The target is the C1q domain-containing protein of Pinctada imbricata.

Target sequence: MVKFKSILLFLSAKAVGFFARLTKDIAHLGDGQTIEFDTVVTNEGNAYDPRHDHFIAPVAGLYQISVSIMSIPNQNIHCRILKNGVMVSQLYGALADYDADTQVIVLDLQAGDMIWVVHSGGGNERINIYNSYFSGFLIKQHF

Starting nanobody, numbered sequentially along the chain: DVQLQASGGGSVQAGGSLRLSCVASQNISSTYADGWYRQVPGSQRERVALIGSKIPNYAGSVEGRFTISRDNAKNSIYLQMNNLKPEDSAVYYCRAARYQEYWGQGTQVTVSS

This is the structural model for those sequences.
């Protein structure tokens, strides 16, 4: 007798994926200020928490995290990707007409680990609304 | 390096309150996330509360009962723990994070029935 219950258990491993973007320019960013990606396009597994603008890993596993930021003309922008408040990567939008930096990273996360993006710098920087986003997905769950 | 000193633990009966304090040796206004974790023997440390630039993030088991706050002028992080339960018994560690994480020495909290 084939045990479909066992197959469904493996297939019930969480599908986790999110994509959040900006719909408003953010100005006067302070150092350490969380970037508020206010438009959630995808939130499989309800892992993106728009109250805190954090991704929260619902299960232990290997995850891809992607962040893109875009500067506006004549301003740079510096952002950092944090895991539980510790910097794991950085992004720079350089002085140009518009410039974008994209970081794609792979992290081994525990359930409840949080990833978010902060501004780094002296303030008064802007982040462009058209091409700045925060996304990710579960590559493989750890049991 | 930042050194953290946690205090305010102790023994209390269920329903009681305690206030934990954590004093940093240096200014912590530039840290990205500061907060409290707890550990019972044989388990990993678990997040209790974090505070950064947004509203505080609490573990579900403590939300509504615990309140985290930060006083940057005193380089201090606090945890007000109300309506304590035996399940809250643990060693509580303060933590500050930016480029790396810094941990305080633990303070024991024991809640009896």
């Amino acid at each position: 007798m084939v045990k479909f219950k066992s197959i469904l258990l493996f297939l019930s491993a969480k599908a986790v994926g999110f994509f959040a973007r900006l719909t408003k320019d953010i100005a006067h960013l302070g150092d350490g200020q969380t970037i508020e990606f206010d438009t959630v396009v995808t939130n499989e597994g309800n892992a993106y928490d728009p109250r805190h603008d954090h991704f929260i890993a619902p299960v232990a596993g290997l995850y891809q995290i992607s962040v893109s930021i875009m500067s506006i003309p004549n301003q740079n922008i510096h952002c950092r990707i944090l895991k539980n408040g510790v910097m794991v990567s950085q992004l720079y939008g350089a002085l140009a007409d518009y410039d974008a930096d994209t970081q794609v990273i792979v992290l081994d996360l525990q359930a409840g680990d949080m990833i978010w993006v902060v501004h780094s710098g002296g303030g008064n920087e802007r982040i462009n609304i058209y091409n700045s986003y925060f996304s990710g997905f579960l590559i493989k769950q750890h049991f | 390096d930042v050194q953290l000193q946690a205090s305010g633990g102790g023994s209390v009966q269920a329903g009681g309150s305690l206030r934990l304090s954590c004093v940093a040796s240096q200014n912590i206004s530039s840290t990205y996330a500061d907060g409290w974790y707890r550990q019972v023997p044989g388990s990993q440390r678990e997040r209790v509360a974090l505070i950064g630039s947004k509203i505080p993030n609490y573990a579900g088991s403590v939300e509504g009962r615990f309140t985290i706050s930060r006083d940057n002028a005193k380089n201090s992080i606090y945890l007000q723990m109300n309506n304590l339960k035996p399940e809250d018994s643990a060693v509580y560690y303060c933590r500050a994070a930016r480029y790396q994480e810094y941990w305080g020495q633990g303070t024991q909290v024991t809640v009896s029935s």

All structures and binding outcomes here are computational predictions, and none comes from an assay.

The first step is Tyr99Trp in the binder's CDR3, where the tyrosine hydrogen-bonds to target Arg80 and packs against it and Met87. As a result of this mutation, much of the predicted affinity is lost. The variant has no reliable placement on the target, perhaps because tryptophan is bulkier and lacks the hydroxyl. The starting design remains the baseline.

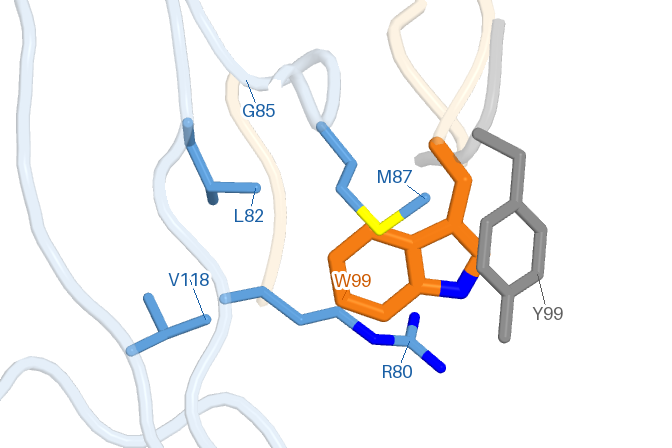
Tyr99Trp near target Arg80, Leu82 and Met87, with the old side chain gray, the new one orange and target residues blue. Each close-up shows one of several predicted models, with close polar atoms joined by dashes; the text counts only contacts that most of the models share.

Next come Leu50Trp in CDR2 and Ala97Val in CDR3, whose original residues rest on target Met114 and Gly85, respectively. The pair likely disfavors complex formation strongly and is dropped. No convincing complex emerges. Both side chains grow, so crowding is plausible, but neither can be blamed individually.

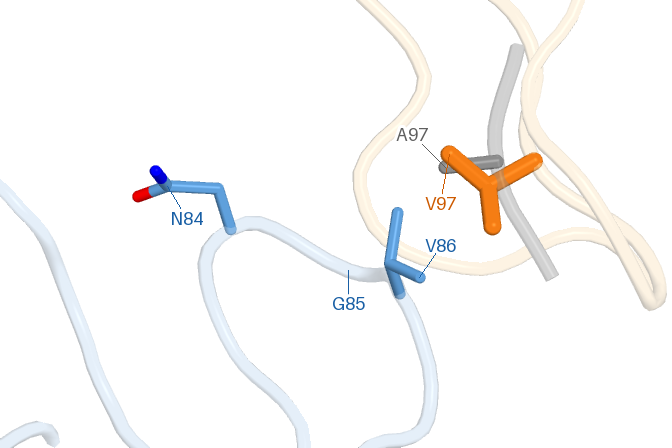
Ala97Val laid onto the earlier pose, beside target Asn84, Gly85 and Val86.

Tyr99Gly removes the ring that lies against target Arg80 and Met87. With it installed, the nanobody is predicted to be an inferior binder, so the baseline stays. Gly99 makes no steady contact, binder Ser53 loses hydrogen bonds to the backbone of target Gly32 and Thr34, and binder Ile55 leaves target Arg51. In this pose, the tyrosine seems to help hold even CDR2 in place.

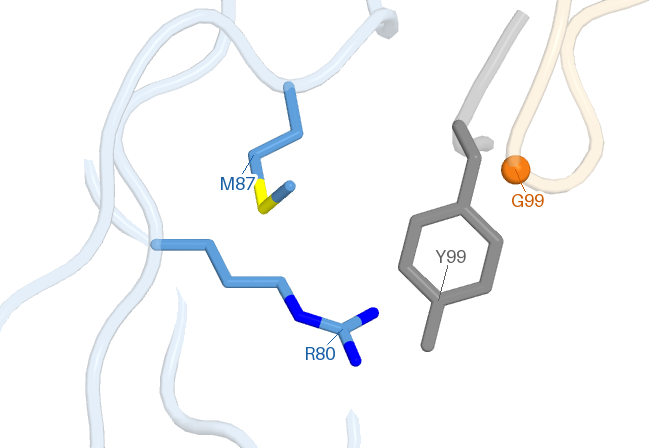
Tyr99Gly beside target Arg80 and Met87.

Ala97Pro changes the small residue touching target Gly85. Our model estimates that it sharply diminishes binding, and it is discarded. No dependable pose is found. Proline restricts the backbone and adds bulk, either of which could spoil a close approach.

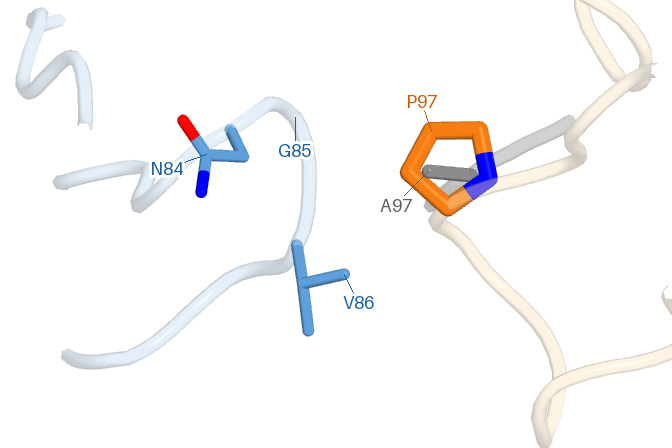
Ala97Pro laid onto the earlier pose, near target Asn84, Gly85 and Val86.

Pro56Thr alters a CDR2 residue whose backbone hydrogen-bonds to target His52. The variant is predicted to associate more readily and becomes the baseline. Thr56 itself has no lasting contact, but binder Leu50 now reaches target Asn84, and binder Tyr99 forms a backbone hydrogen bond with target Met87. Meanwhile, binder Tyr32 and Ala33 lose target Arg80 and Trp116, respectively. Removing proline's constraint may let the binder settle differently, though the contacts alone do not explain the gain.

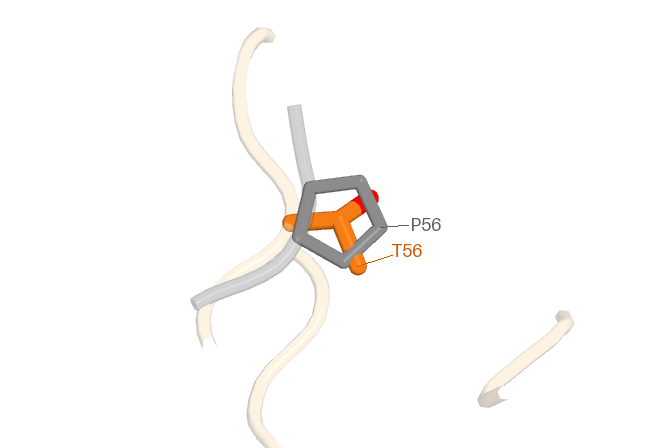
Pro56Thr, with the old binder laid onto the new pose and no target residue close enough to draw.

Leu50Gln and Ala97Gly are tried together, with the leucine lying against target Asn84 and Met114 and the alanine against Gly85. So here's the deal with this variant: it is predicted to bind far worse, and it is set aside. Its position on the target is uncertain. A polar amide may suit Met114 poorly, or glycine may loosen CDR3, and this step cannot separate the two.

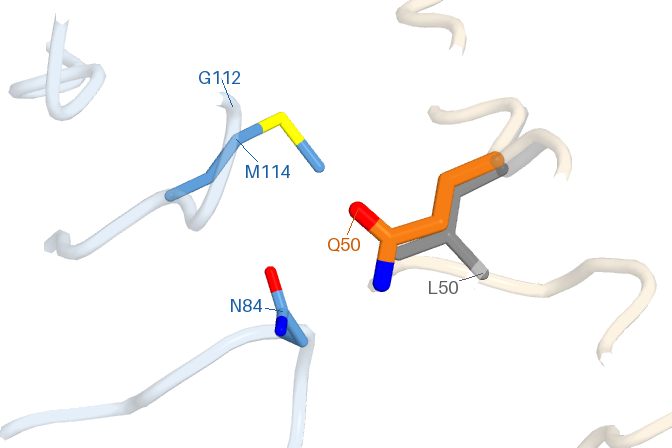
Leu50Gln laid onto the earlier pose, near target Asn84, Gly112 and Met114.

Tyr99Gly returns, now alongside Thr56. Here the tyrosine packs against target Arg80, Leu82 and Met87, and its backbone hydrogen-bonds to those of Gly85 and Met87. As a result of the mutation, predicted affinity is gained, and Gly99 joins the baseline. Both backbone bonds survive, while binder Tyr32 regains its hydrogen bond to target Arg80 and loses touch with target Gly32. With the main chain now anchored, the ring is probably dispensable and may even obstruct Tyr32. The same mutation can thus have opposite effects in different backgrounds.

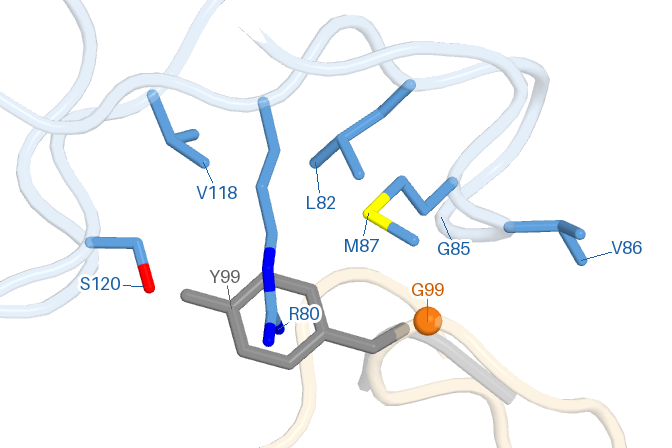
Tyr99Gly among target Arg80, Leu82, Gly85 and Met87.

The next step pairs Leu50Val with Lys54Ser in CDR2. The leucine touches target Asn84 and Met114, while the lysine lies along target Thr34 and His52 and forms salt bridges with Glu36 and Asp53. Together the mutations likely disfavor complex formation heavily, so neither is kept. No credible pose results. Losing the charge that complements two acidic residues is a plausible cause, but valine's shorter reach could also matter.

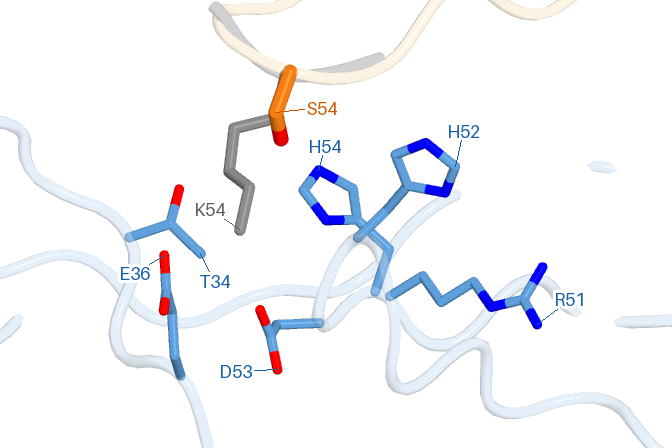
Lys54Ser laid onto the earlier pose, near target Thr34, Glu36, His52 and Asp53.

Asp34Asn neutralizes a CDR1 residue that has no stable contact with the target. With it installed, the nanobody is expected to prove a weaker binder, and Asp34 stays. Asparagine makes no steady contact either, so the interface offers no explanation.

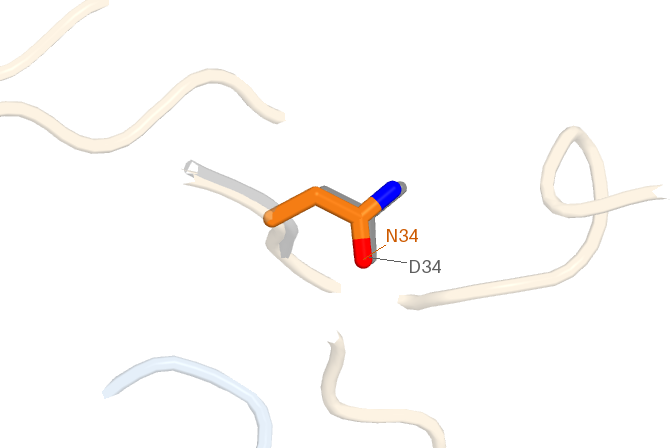
Asp34Asn, with no target residue near enough to draw.

Ala33Met lengthens the neighboring CDR1 residue, which in the baseline sits against target Trp116. Our model estimates that it greatly diminishes binding, so alanine is retained. The complex cannot be placed with confidence. Methionine often packs well on aromatic rings, but here there may be room for little more than a methyl group.

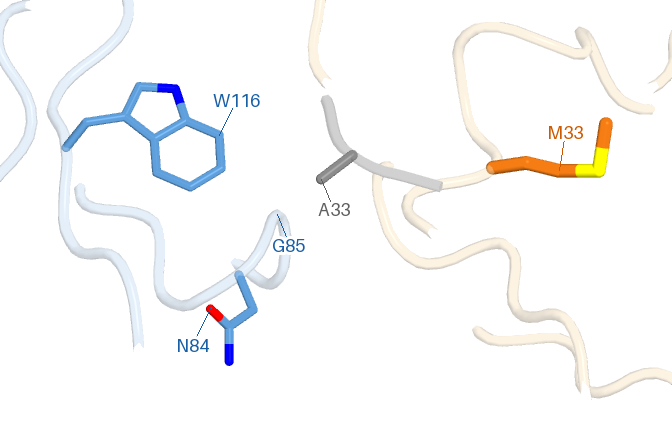
Ala33Met laid onto the earlier pose, near target Asn84, Gly85 and Trp116.

Arg95Trp replaces a CDR3 residue that hydrogen-bonds to the backbone of target Asn84. The variant is predicted to associate less readily than the baseline and is not kept. Tryptophan packs against Asn84 without that bond, and binder Asn57 loses its hydrogen bond to the backbone of target Gly112. An exposed backbone carbonyl is probably better served by arginine's flexible donor than by a large ring.

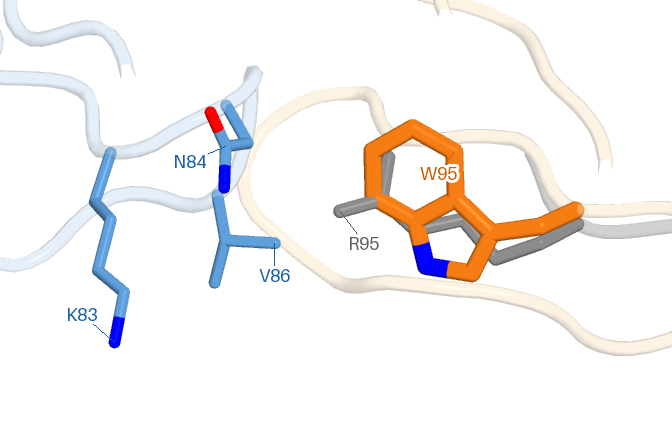
Arg95Trp beside target Lys83, Asn84 and Val86.

Ala97Leu puts a larger hydrophobic group where alanine meets target Gly85. So here's the deal: predicted binding is far worse, and the baseline stands. As with proline, no trustworthy pose appears. Because Gly85 has no side chain, the binder comes right up to the target's backbone, probably leaving too little space for leucine.

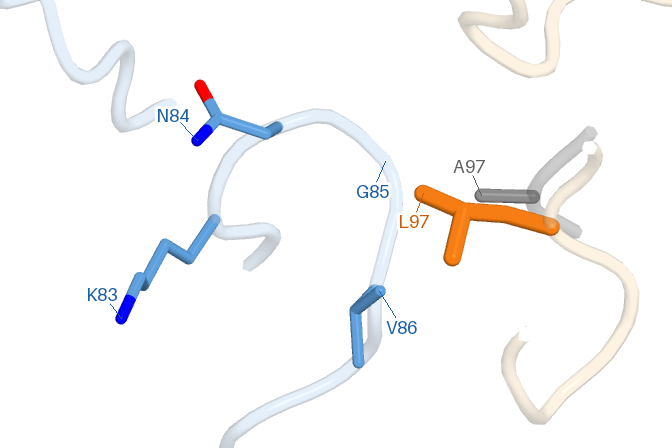
Ala97Leu laid onto the earlier pose, near target Asn84, Gly85 and Val86.

Tyr32Gln changes the CDR1 residue that hydrogen-bonds to target Arg80 and covers Leu82, Gly85 and Val118. As a result, predicted affinity falls steeply, and tyrosine stays. Glutamine only grazes Leu82 and Gly85. Binder Gly99 also loses both backbone bonds, and binder Ile55 comes away from target His54. The broad ring apparently fills a hydrophobic patch and steadies the surrounding interface in a way that a flexible amide cannot.

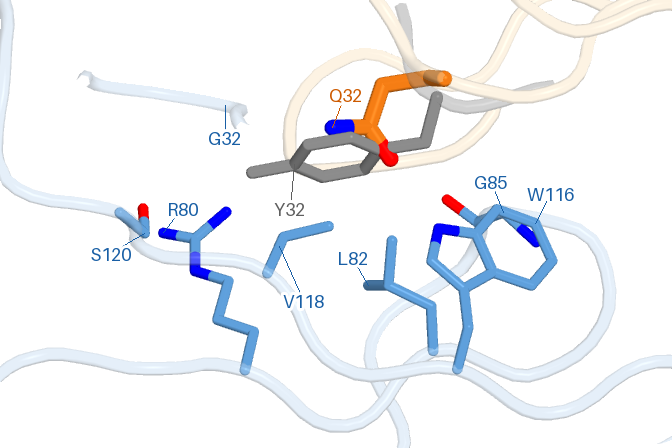
Tyr32Gln among target Arg80, Leu82, Gly85 and Val118.

Ala97Ser and Gln100Glu come together in CDR3, where the alanine touches target Gly85 and the glutamine has no steady partner. The pair likely favors complex formation and enters the baseline. Ser97 hydrogen-bonds to the backbone of Gly85, the backbone of binder Arg98 gains a hydrogen bond to target Arg80, and Glu100 makes no lasting contact. Serine plausibly adds a donor while staying small enough to fit, although a contribution from glutamate's charge cannot be excluded.

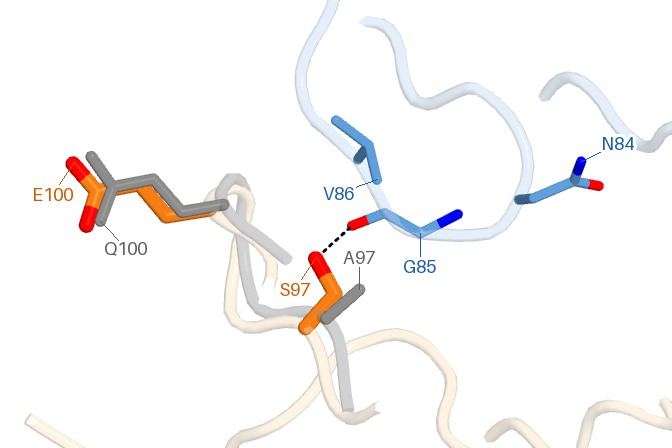
Ala97Ser and Gln100Glu, with target Asn84, Gly85 and Val86.

Gly99Tyr restores the original residue at a position now held by a backbone hydrogen bond to target Met87. With it installed, the nanobody is predicted to be a far poorer binder, so glycine remains. The tyrosine packs on target Arg80, but the Met87 bond disappears, as does the bond from binder Arg98 to Arg80. The ring seems incompatible with the close backbone approach that CDR3 has acquired.

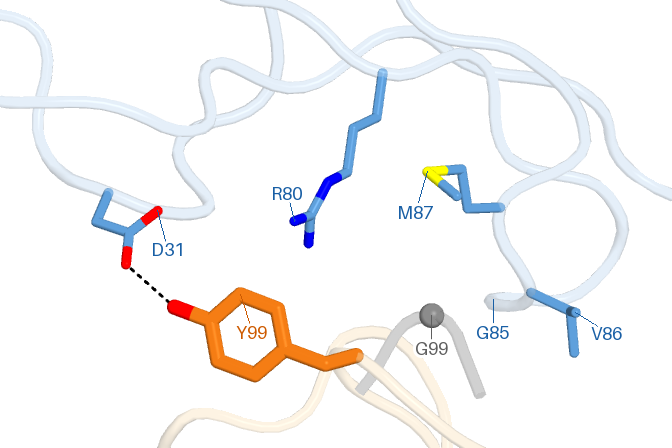
Gly99Tyr near target Arg80, Gly85 and Met87.

The best design overall carries Pro56Thr, Ala97Ser, Tyr99Gly and Gln100Glu. It is predicted to bind far better than the starting nanobody, with a confidently modelled interface.

Final sequence: DVQLQASGGGSVQAGGSLRLSCVASQNISSTYADGWYRQVPGSQRERVALIGSKITNYAGSVEGRFTISRDNAKNSIYLQMNNLKPEDSAVYYCRASRGEEYWGQGTQVTVSS

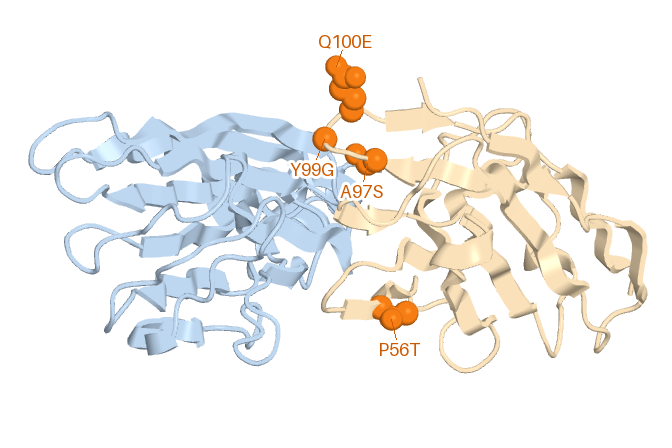
The whole final complex, with the target pale blue, the binder pale orange and the mutated side chains as orange spheres.

Against this target, the predictions favor a binder that hydrogen-bonds to the exposed backbone around target Asn84, Gly85 and Met87. In CDR3, that means a long donor such as Arg95, a small residue such as Ser97, and Gly99 once Thr56 has replaced proline. In CDR1, they favor aromatic Tyr32 against target Arg80, Leu82 and Val118, tiny Ala33 against target Trp116, and keeping Asp34 despite its lack of contacts.

The favored design also retains hydrophobic Leu50 on target Met114 and positive Lys54 beside target Glu36 and Asp53, though neither was changed alone. Binder Arg47, which forms a salt bridge to target Asp113, and Ile55 and Asn57, which touch Met114, add untested support. The predictions argue against bulk at binder positions 33 and 97, proline at 97, tryptophan at 95 or 99, and giving up the ring at 32.